Biochemist: The target is the ANTAR domain-containing protein from Streptomyces longwoodensis.

Target sequence: MCLDWHGPRDTSLAGSRPERTGEASGRAITSRTTVERAIGVLIAVHGVTPTAGLEVLRDAARHTGTTLHAVAEAVIGQASGRAVPEPVRRELDAAAQRHKPGNPPGRPA

Starting antibody Fv, numbered sequentially along each chain: VH: EVQLVESGGGLVQPGGSLRLSCAASEIGFSKYYLRWVRQAPGKGLEWVSDINPYGQTNYADSVKGRFSISRDNSKNTMYLQMSDLRAEDTAVYYCARSILGDNQGMDVWGQGTTVTVSS VL: DIQMTQSPASLSASVGDRVTISCQASQDIFEELNWYQHKPGRAPKLLIFDATSLHTGVPSRFSGSGSGTHFTLTISSLQPEDIATYYCLQDFSYPWTFGGGTKVEIK

Structure prediction before any mutation:
């Protein structure tokens, strides 16, 4: 299991992909993967929809004077236990509340 | 009407220093995201640096370690301290703003101040 | 760093023509793209933010489209006052990077 894990392909794993990501494609995928991972964290932690997740990140970037990429990195880092600057954390929480689904599942009518 | 006015440009020798100022004409400056963009002769626009309302700063690689951006909200003024100036820093320098909570577009620009680095 | 490639580098068109300018990002920048107009001797001016949103006060003949890696600025009916150089700018990730510009002239 390897030193490089990014991991050798194991042929017993259902042949996971017919094609590897190319180097130029890998950079574009990395940028999209960062934002997509951050959206996944917001879905899990705050219960927002995938579409709302992108808007939460953009909203927070606007209120903190930083970029969509930087806020996405901060969300991933926070989920991993890394410190996030207080203005960014505060604006993420506020933005998530503004985009939160109206009536969470299981709430009495 | 919001106006931004740059000043402090001039002729300077290589290795010299210069401080640019960007003064705003109205209240609300503390909510501005403030940015420097430059244009060298015959070239396109280049983002140089910015500072947000929380005092966090960013720099283009070409100016890191030589330029320092700051703001004084009591004077409605942003500054760019330029040190170790080089010929490639010759440009018209514009200041521009975005507003807290709005899109990141630079919706107000100054008319620019010229910096010439020449022996 | 994200490279922004504009095309064409320059163009000439007649008054009333539809003009389209392209901007290509070296990686996915979602909708984090601005368009600026820069007339000789003047400050740059914001036209479009978030790829498609028209800034207040900009004539409706300007429009932006695209997302991801390919974006366009369209002038539906070119006017004499539209002589300028047009720049795209990505604000997805630092450092912010402009395209090389497209100089628009009237025939």
């Amino acid at each position: 299991m390897c030193l490089d894990w990014h991991g050798p392909r194991d042929t017993s794993l259902a042949g996971s992909r017919p094609e590897r990501t190319g180097e130029a494609s890998g950079r574009a995928i990395t940028s999209r993967t960062t934002v997509e991972r951050a959206i996944g964290v917001l879905i899990a932690v705050h219960g927002v929809t995938p579409t709302a997740g992108l808007e939460v990140l953009r909203d927070a970037a606007r209120h903190t004077g930083t970029t969509l990429h930087a806020v996405a990195e901060a969300v991933i880092g926070q989920a991993s236990g890394r410190a996030v600057p207080e203005p960014v954390r505060r604006e993420l929480d506020a933005a998530a509340q503004r985009h939160k689904p109206g009536n969470p599942p299981g709430r009495p009518a | 009407e919001v106006q931004l006015v740059e000043s402090g440009g001039g002729l300077v020798q290589p290795g010299g220093s210069l401080r640019l100022s960007c003064a705003a004409s109205e209240i609300g400056f503390s909510k501005y995201y403030l940015r420097w963009v430059r244009q060298a002769p015959g070239k396109g626009l280049e983002w140089v640096s910015d500072i947000n309302p929380y005092g966090q700063t960013n720099y283009a690689d070409s100016v890191k370690g030589r330029f320092s951006i700051s703001r004084d909200n009591s004077k409605n003024t942003m500054y760019l301290q330029m040190s170790d100036l080089r010929a490639e820093d010759t440009a018209v320098y514009y200041c521009a703003r975005s507003i807290l909570g709005d899109n990141q577009g630079m919706d107000v620009w100054g008319q620019g101040t010229t910096v010439t680095v020449s022996s | 760093d994200i490279q922004m490639t504009q095309s064409p580098a320059s163009l000439s068109a007649s008054v009333g023509d539809r003009v389209t300018i392209s901007c290509q990002a070296s990686q996915d920048i979602f909708e984090e793209l601005n368009w600026y107009q820069h007339k000789p001797g003047r400050a740059p001016k914001l036209l479009i933010f978030d790829a498609t949103s028209l800034h207040t006060g900009v004539p409706s003949r300007f429009s932006g489209s695209g997302s991801g890696t390919h974006f366009t600025l369209t002038i539906s009916s070119l006017q004499p006052e539209d002589i300028a150089t047009y720049y795209c700018l990505q604000d997805f990730s630092y450092p912010w990077t402009f395209g090389g510009g497209t100089k628009v002239e009237i025939k």

Structural biologist: Every structure and binding outcome here is a computer prediction, with nothing measured.

Biochemist: What does VH Asn103→His/VL Glu31→Lys do?

Structural biologist: It comes out ahead in the prediction and becomes the baseline. VH 103, in CDR-H3, only grazes target Arg62 either way. In CDR-L1, VL Glu31 gives up its salt bridge to target Arg58, but VL Asp50 gains one there while keeping its bridge to Arg62. That handover may offset placing a lysine near an arginine, though neither mutation can be credited alone.

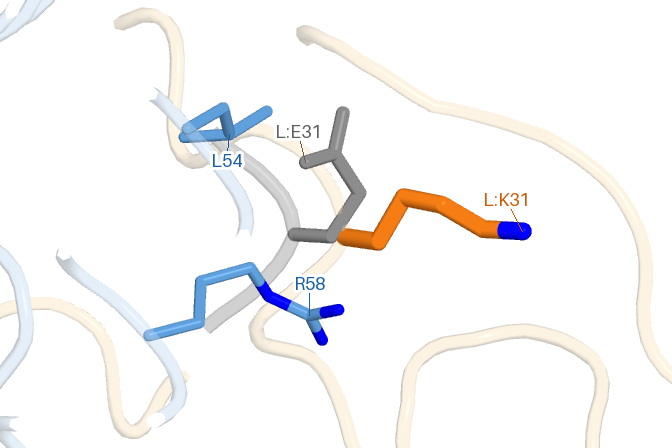
VL Glu31→Lys near target Leu54 and Arg58, with the old side chain gray, the new one orange and target residues blue. Here and below, any dashes link polar atoms that lie close in one sampled model; only those that persist from model to model count as bonds in the text.

Biochemist: And VH Asp102→Glu, in CDR-H3?

Structural biologist: The modelled interaction is essentially unchanged, so the baseline stays. Both acids merely brush target Arg62, and the extra methylene finds no new partner.

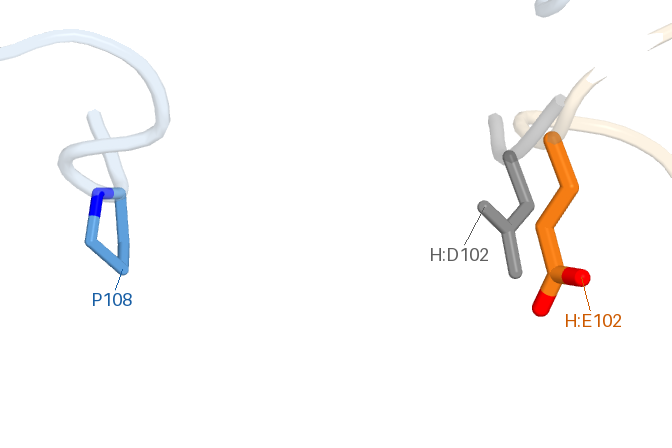
VH Asp102→Glu, shown with target Pro108.

Biochemist: What about VH Asp102→Ile/VL Asp50→Ser?

Structural biologist: It ties with the baseline in silico and is not kept. VH Ile102 remains peripheral, while VL Ser50, in CDR-L2, loses the salt bridges to target Arg58 and Arg62. VH Tyr33, Asn52 and Tyr54 also lose contacts along target Arg62 to Gly65, and VL Gln27 gains packing against target Ala28. The contacts don't explain why so much loss costs so little.

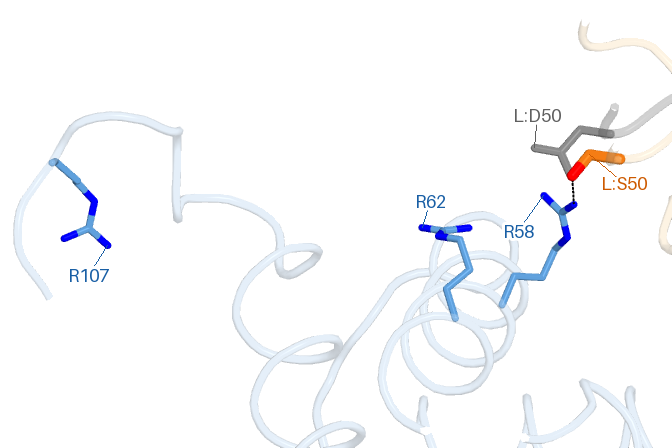
VL Asp50→Ser with target Arg58, Arg62 and Arg107.

Biochemist: How does VH Leu100→Asp/VL Phe92→Asp fare?

Structural biologist: It is expected to be a far weaker binder and is dropped. In the baseline, VH Leu100 in CDR-H3 rests against target His63. VL Phe92 in CDR-L3 lies against target Ser31, Val35, Leu68 and His69, and its backbone hydrogen-bonds to Thr67 and His69. The variant has no reliable placement on the target. Burying a carboxylate is costly, which could matter at either site.

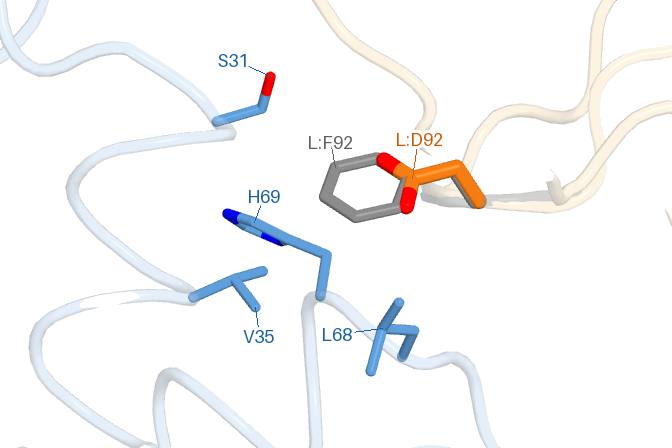
VL Phe92→Asp, overlaid on the earlier design's pose, with target Ser31, Val35, Leu68 and His69.

Biochemist: Suppose the pair is VH Leu100→Asp/VH Gln104→Asn.

Structural biologist: That underperforms in silico, so we leave it. VH Asp100 holds no stable contact where leucine met target His63. The shorter VH Asn104 loses glutamine's hydrogen bond to the backbone of target Thr66. The pose moves, and VH Tyr33, Asn52 and Tyr54 lose contacts too. I infer that CDR-H3 helps seat the heavy chain, through one or both of these side chains.

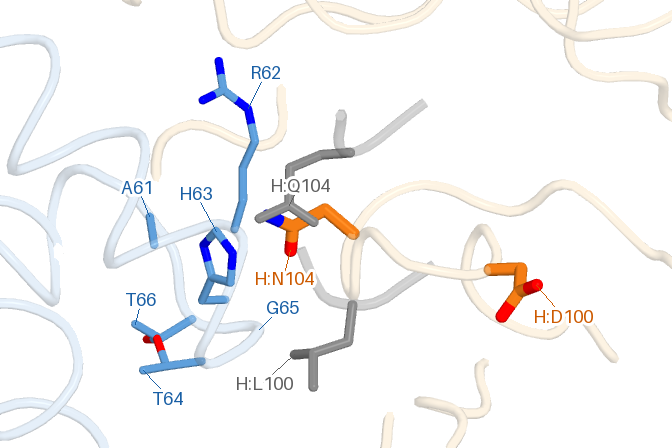
VH Leu100→Asp/VH Gln104→Asn beside target Ala61 through Thr66.

Biochemist: What happens with the framework mutation VL Phe49→Tyr?

Structural biologist: Predicted binding holds level, and phenylalanine stays. Neither ring makes lasting contact with the target, so the added hydroxyl apparently has little to offer.

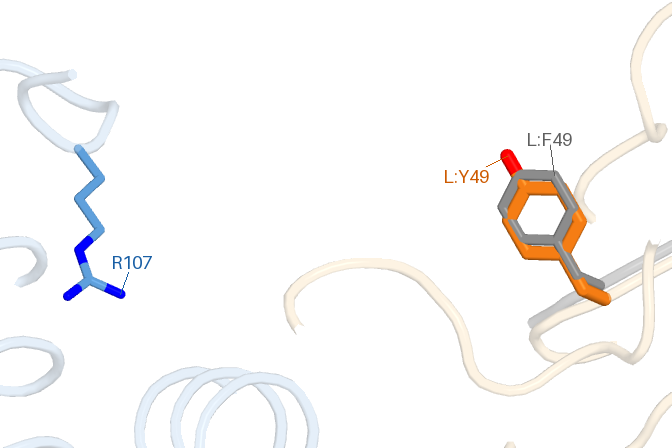
VL Phe49→Tyr, shown with target Arg107.

Biochemist: Next is VH Asp102→Glu/VL Tyr94→Trp.

Structural biologist: This pair is predicted to boost binding, and both mutations carry forward. VH Glu102 still only skims target Arg62. In CDR-L3, VL Tyr94 lay against target Thr67, whereas the larger indole covers Thr66 as well. Since the glutamate alone made no difference on the same baseline, tryptophan is the likelier contributor, although the extra contact need not be the reason.

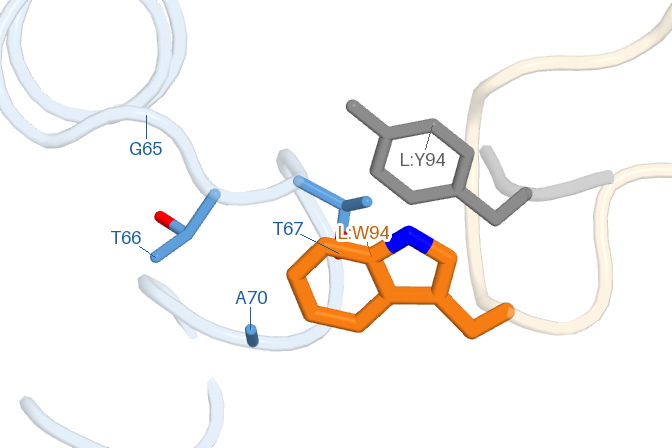
VL Tyr94→Trp with target Gly65, Thr66, Thr67 and Ala70.

Biochemist: Where does VH Gln104→Asn/VL Phe92→Ser land?

Structural biologist: Behind the baseline in the prediction, so it is set aside. VH Asn104 again misses the hydrogen bond to target Thr66. VL Ser92 keeps both backbone hydrogen bonds but loses all the ring's packing, including that on hydrophobic target Val35 and Leu68. VL Asp28 also loses a backbone hydrogen bond to target Ser31. The missing ring is a plausible cause, but so is the shortened amide.

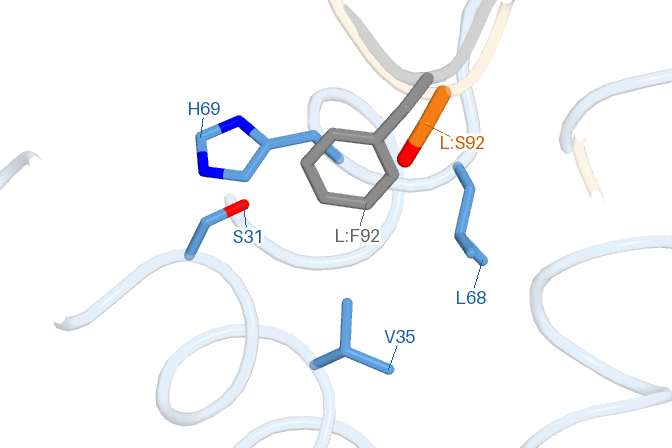
VL Phe92→Ser with target Ser31, Val35, Leu68 and His69.

Biochemist: And VH Tyr54→Phe/VH Glu102→Pro?

Structural biologist: The prediction hardly moves, and neither is adopted. In CDR-H2, VH Phe54 sits against target Thr64 and Pro87 just as tyrosine does, suggesting that the hydroxyl is dispensable here. VH Pro102 stays at the fringe of target Arg62, while VH Gln104 picks up packing on that arginine.

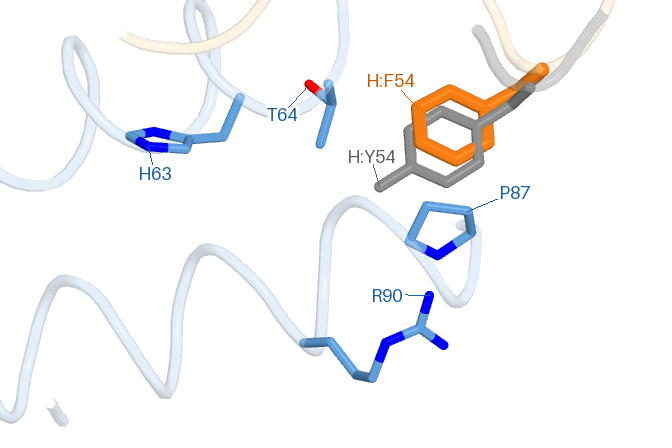
VH Tyr54→Phe with target His63, Thr64, Pro87 and Arg90.

Biochemist: What comes of VH Glu102→Asp/VL Asp50→Tyr?

Structural biologist: The modelled interaction gets weaker, and the baseline stands. VL Tyr50 trades the salt bridges with target Arg58 and Arg62 for packing on Arg58. VH Asn52 loses a hydrogen bond to the backbone of target Gly65, although VL Lys31 is relieved of its like-charge approach to Arg58. The two acids at VH 102 looked interchangeable earlier, so I suspect the tyrosine. As serine was tolerated at VL 50, bulk may matter more than lost charge.

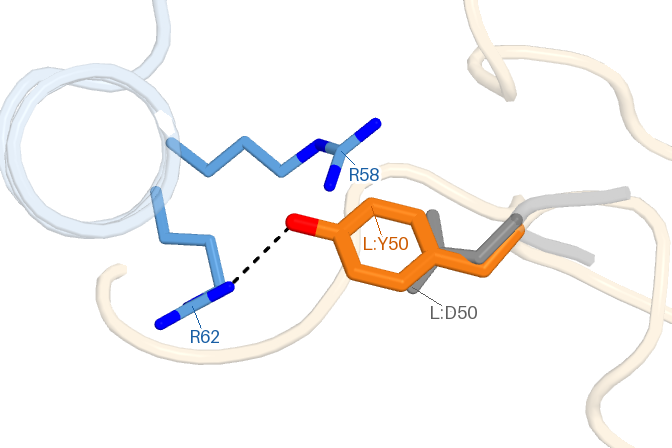
VL Asp50→Tyr with target Arg58 and Arg62.

Biochemist: How about VH Gly101→His/VL Phe30→Val?

Structural biologist: It is predicted to diminish binding and goes no further. VH Gly101, in CDR-H3, makes a backbone-to-backbone hydrogen bond with target Arg62, which histidine exchanges for contact with His63. VL Phe30, in CDR-L1, spans target Arg32, Val35, Leu54 and Leu68, but valine reaches only Leu68. The bond from VH Asn52 to target Gly65 also goes. Either a less snug backbone or reduced hydrophobic cover could account for the decline.

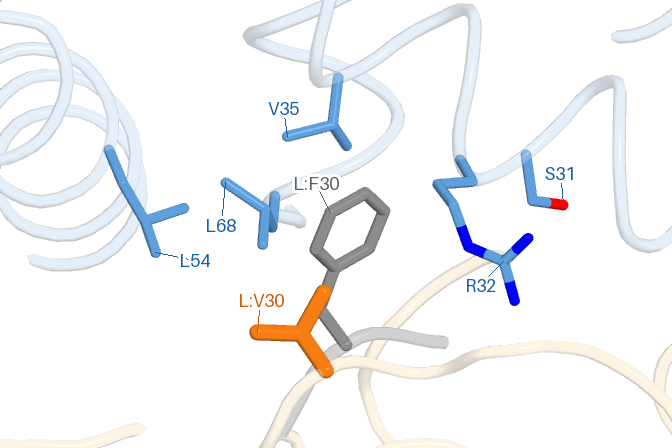
VL Phe30→Val with target Ser31, Arg32, Val35, Leu54 and Leu68.

Biochemist: What does the model make of VH Tyr33→Trp/VL Phe92→Arg?

Structural biologist: It falls far behind in the prediction and is discarded. In the baseline, VH Tyr33 in CDR-H1 touches target Gly65 and hydrogen-bonds to the backbone of Arg62 and Gly65. The variant finds no dependable binding position. Tryptophan might crowd that loop, and arginine puts a charge where VL Phe92 covered target Val35 and Leu68. Their effects can't be separated.

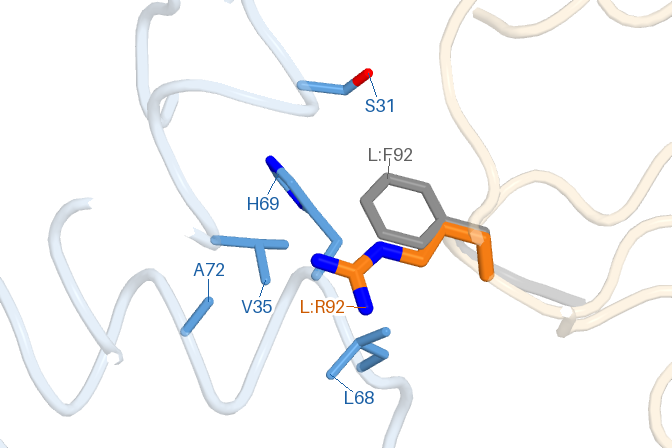
VL Phe92→Arg, overlaid on the earlier design's pose, with target Ser31, Val35, Leu68, His69 and Ala72.

Biochemist: Then VL Ser53→Lys/VL Trp94→Phe?

Structural biologist: Expected binding is about the same, so we keep the baseline. VL 53, in CDR-L2, has no persistent target contact with either residue. VL Phe94 retains target Thr67 but lets go of Thr66, and VL Lys31 is no longer close to target Arg58. These changes may cancel, or each may count for little.

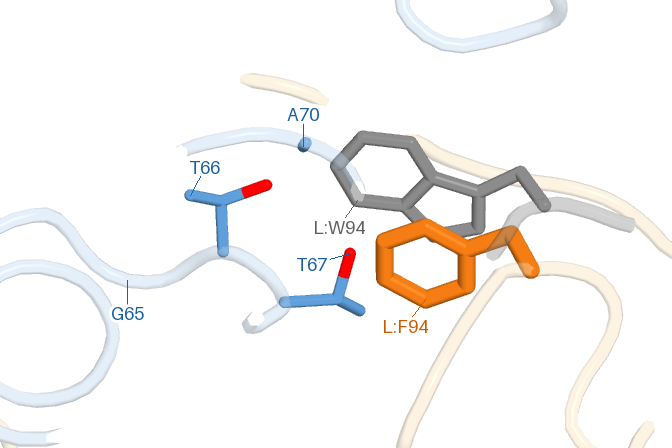
VL Trp94→Phe with target Gly65, Thr66, Thr67 and Ala70.

Biochemist: And VL Trp94→Leu on its own?

Structural biologist: It draws level in silico, and tryptophan remains. Leucine only brushes target Thr67, where the indole lay across Thr66 and Thr67. That packing therefore seems unnecessary, and the contacts leave the earlier gain over tyrosine unexplained.

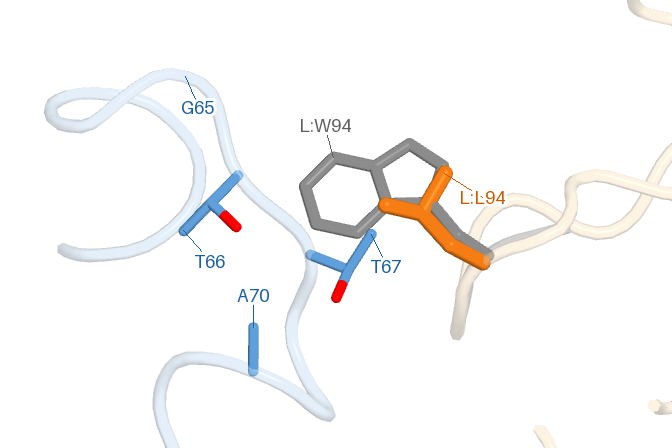
VL Trp94→Leu with target Gly65, Thr66, Thr67 and Ala70.

Biochemist: What does VH Tyr33→Phe do?

Structural biologist: It leaves the modelled interaction much as it was and isn't retained. The ring still meets target Gly65, but the hydrogen bonds to the backbone of Arg62 and Gly65 go with the hydroxyl. They apparently add little, perhaps because they only replace bonds to water.

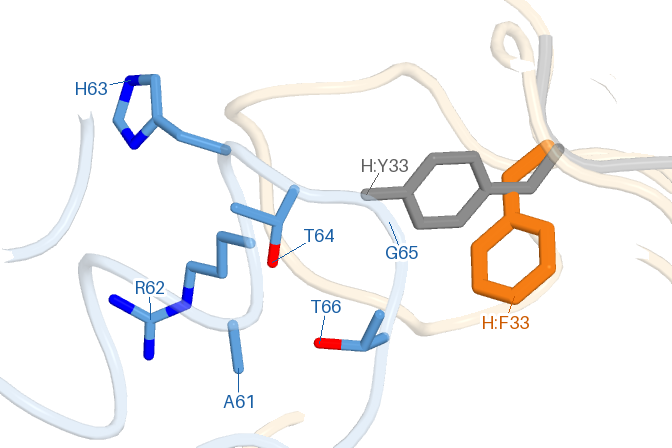
VH Tyr33→Phe beside target Ala61 through Thr66.

Biochemist: And VH Tyr33→Val?

Structural biologist: It outperforms in silico and becomes the baseline. Valine makes neither of tyrosine's hydrogen bonds and scarcely reaches target Gly65, and VH Asn52 loses its bond to that glycine's backbone. These losses don't explain a gain. A smaller side chain might let the neighbouring loops settle better, which would fit the results with phenylalanine and tryptophan, but that is conjecture.

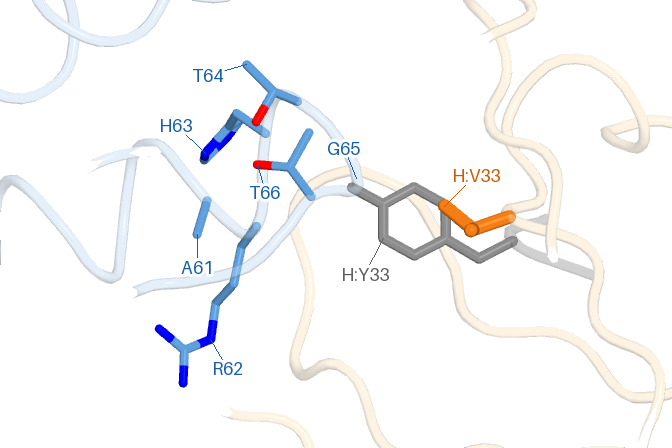
VH Tyr33→Val beside target Ala61 through Thr66.

Biochemist: What about VL Asp28→Asn/VL Asp50→Asn?

Structural biologist: There is no clear change in predicted binding, so both aspartates stay. In CDR-L1, VL Asn28 loses the salt bridge and packing with target Arg32 and the backbone hydrogen bond to Ser31. VL Asn50 only grazes target Arg58 and Arg62. VL Gln27, Phe30 and Phe92 also shed contacts with target Arg27, Arg32 and Ser31, respectively. Exposed salt bridges often bring little net benefit, which may be the case here.

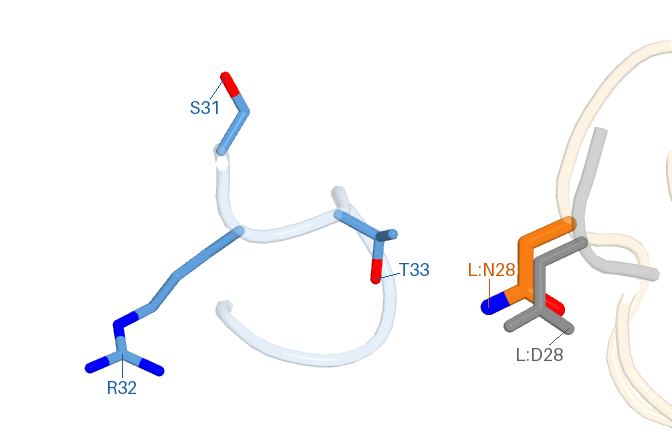
VL Asp28→Asn with target Ser31, Arg32 and Thr33.

Biochemist: Which design is best overall?

Structural biologist: The one carrying VH Tyr33→Val/VH Asp102→Glu/VH Asn103→His/VL Glu31→Lys/VL Tyr94→Trp. It is expected to be a far stronger binder than the starting Fv, and its interface is modelled with confidence.

Final sequences: VH: EVQLVESGGGLVQPGGSLRLSCAASEIGFSKYVLRWVRQAPGKGLEWVSDINPYGQTNYADSVKGRFSISRDNSKNTMYLQMSDLRAEDTAVYYCARSILGEHQGMDVWGQGTTVTVSS VL: DIQMTQSPASLSASVGDRVTISCQASQDIFKELNWYQHKPGRAPKLLIFDATSLHTGVPSRFSGSGSGTHFTLTISSLQPEDIATYYCLQDFSWPWTFGGGTKVEIK

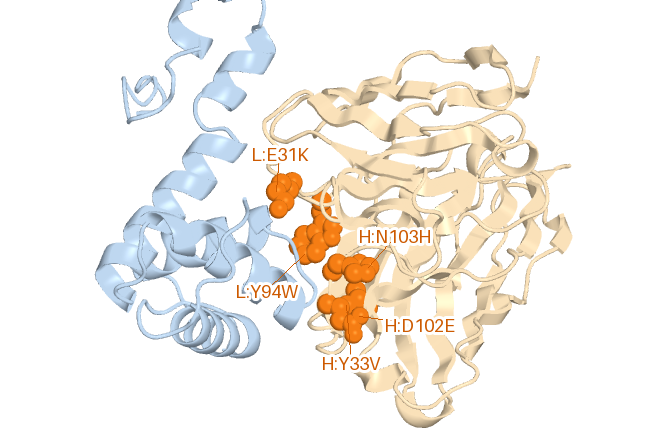
The whole final complex, with the target pale blue, the binder pale orange and side chains that differ from the start as orange spheres.

Biochemist: So what does this target want from a binder?

Structural biologist: The predictions favor aromatic rings at VL 30 and VL 92, over the helical surface around target Val35, Leu54 and Leu68, with the VL 92 backbone bonded to target Thr67 and His69. Along target Arg62 to Thr66, they favor hydrophobic VH Leu100, compact VH Gly101 and the reach of VH Gln104. The evidence for all five comes from paired mutations, so their individual shares are uncertain.

Around that core, they favor valine over a ring at VH 33, and accept tyrosine or phenylalanine at VH 54 against target Thr64 and Pro87. At VL 94, tryptophan appears preferable to tyrosine, with phenylalanine and leucine doing about as well as tryptophan. Aspartates at VL 28 and VL 50 complement the target's arginines, but small neutral polar residues are tolerated. VH His103 and VL Lys31 are favored as a pair, and VH 102 is permissive.

The predictions argue against charge or a small side chain at VL 92, shrinking VL 30, an acid at VH 100, shortening VH 104, and bulk at VH 33, VH 101 or VL 50.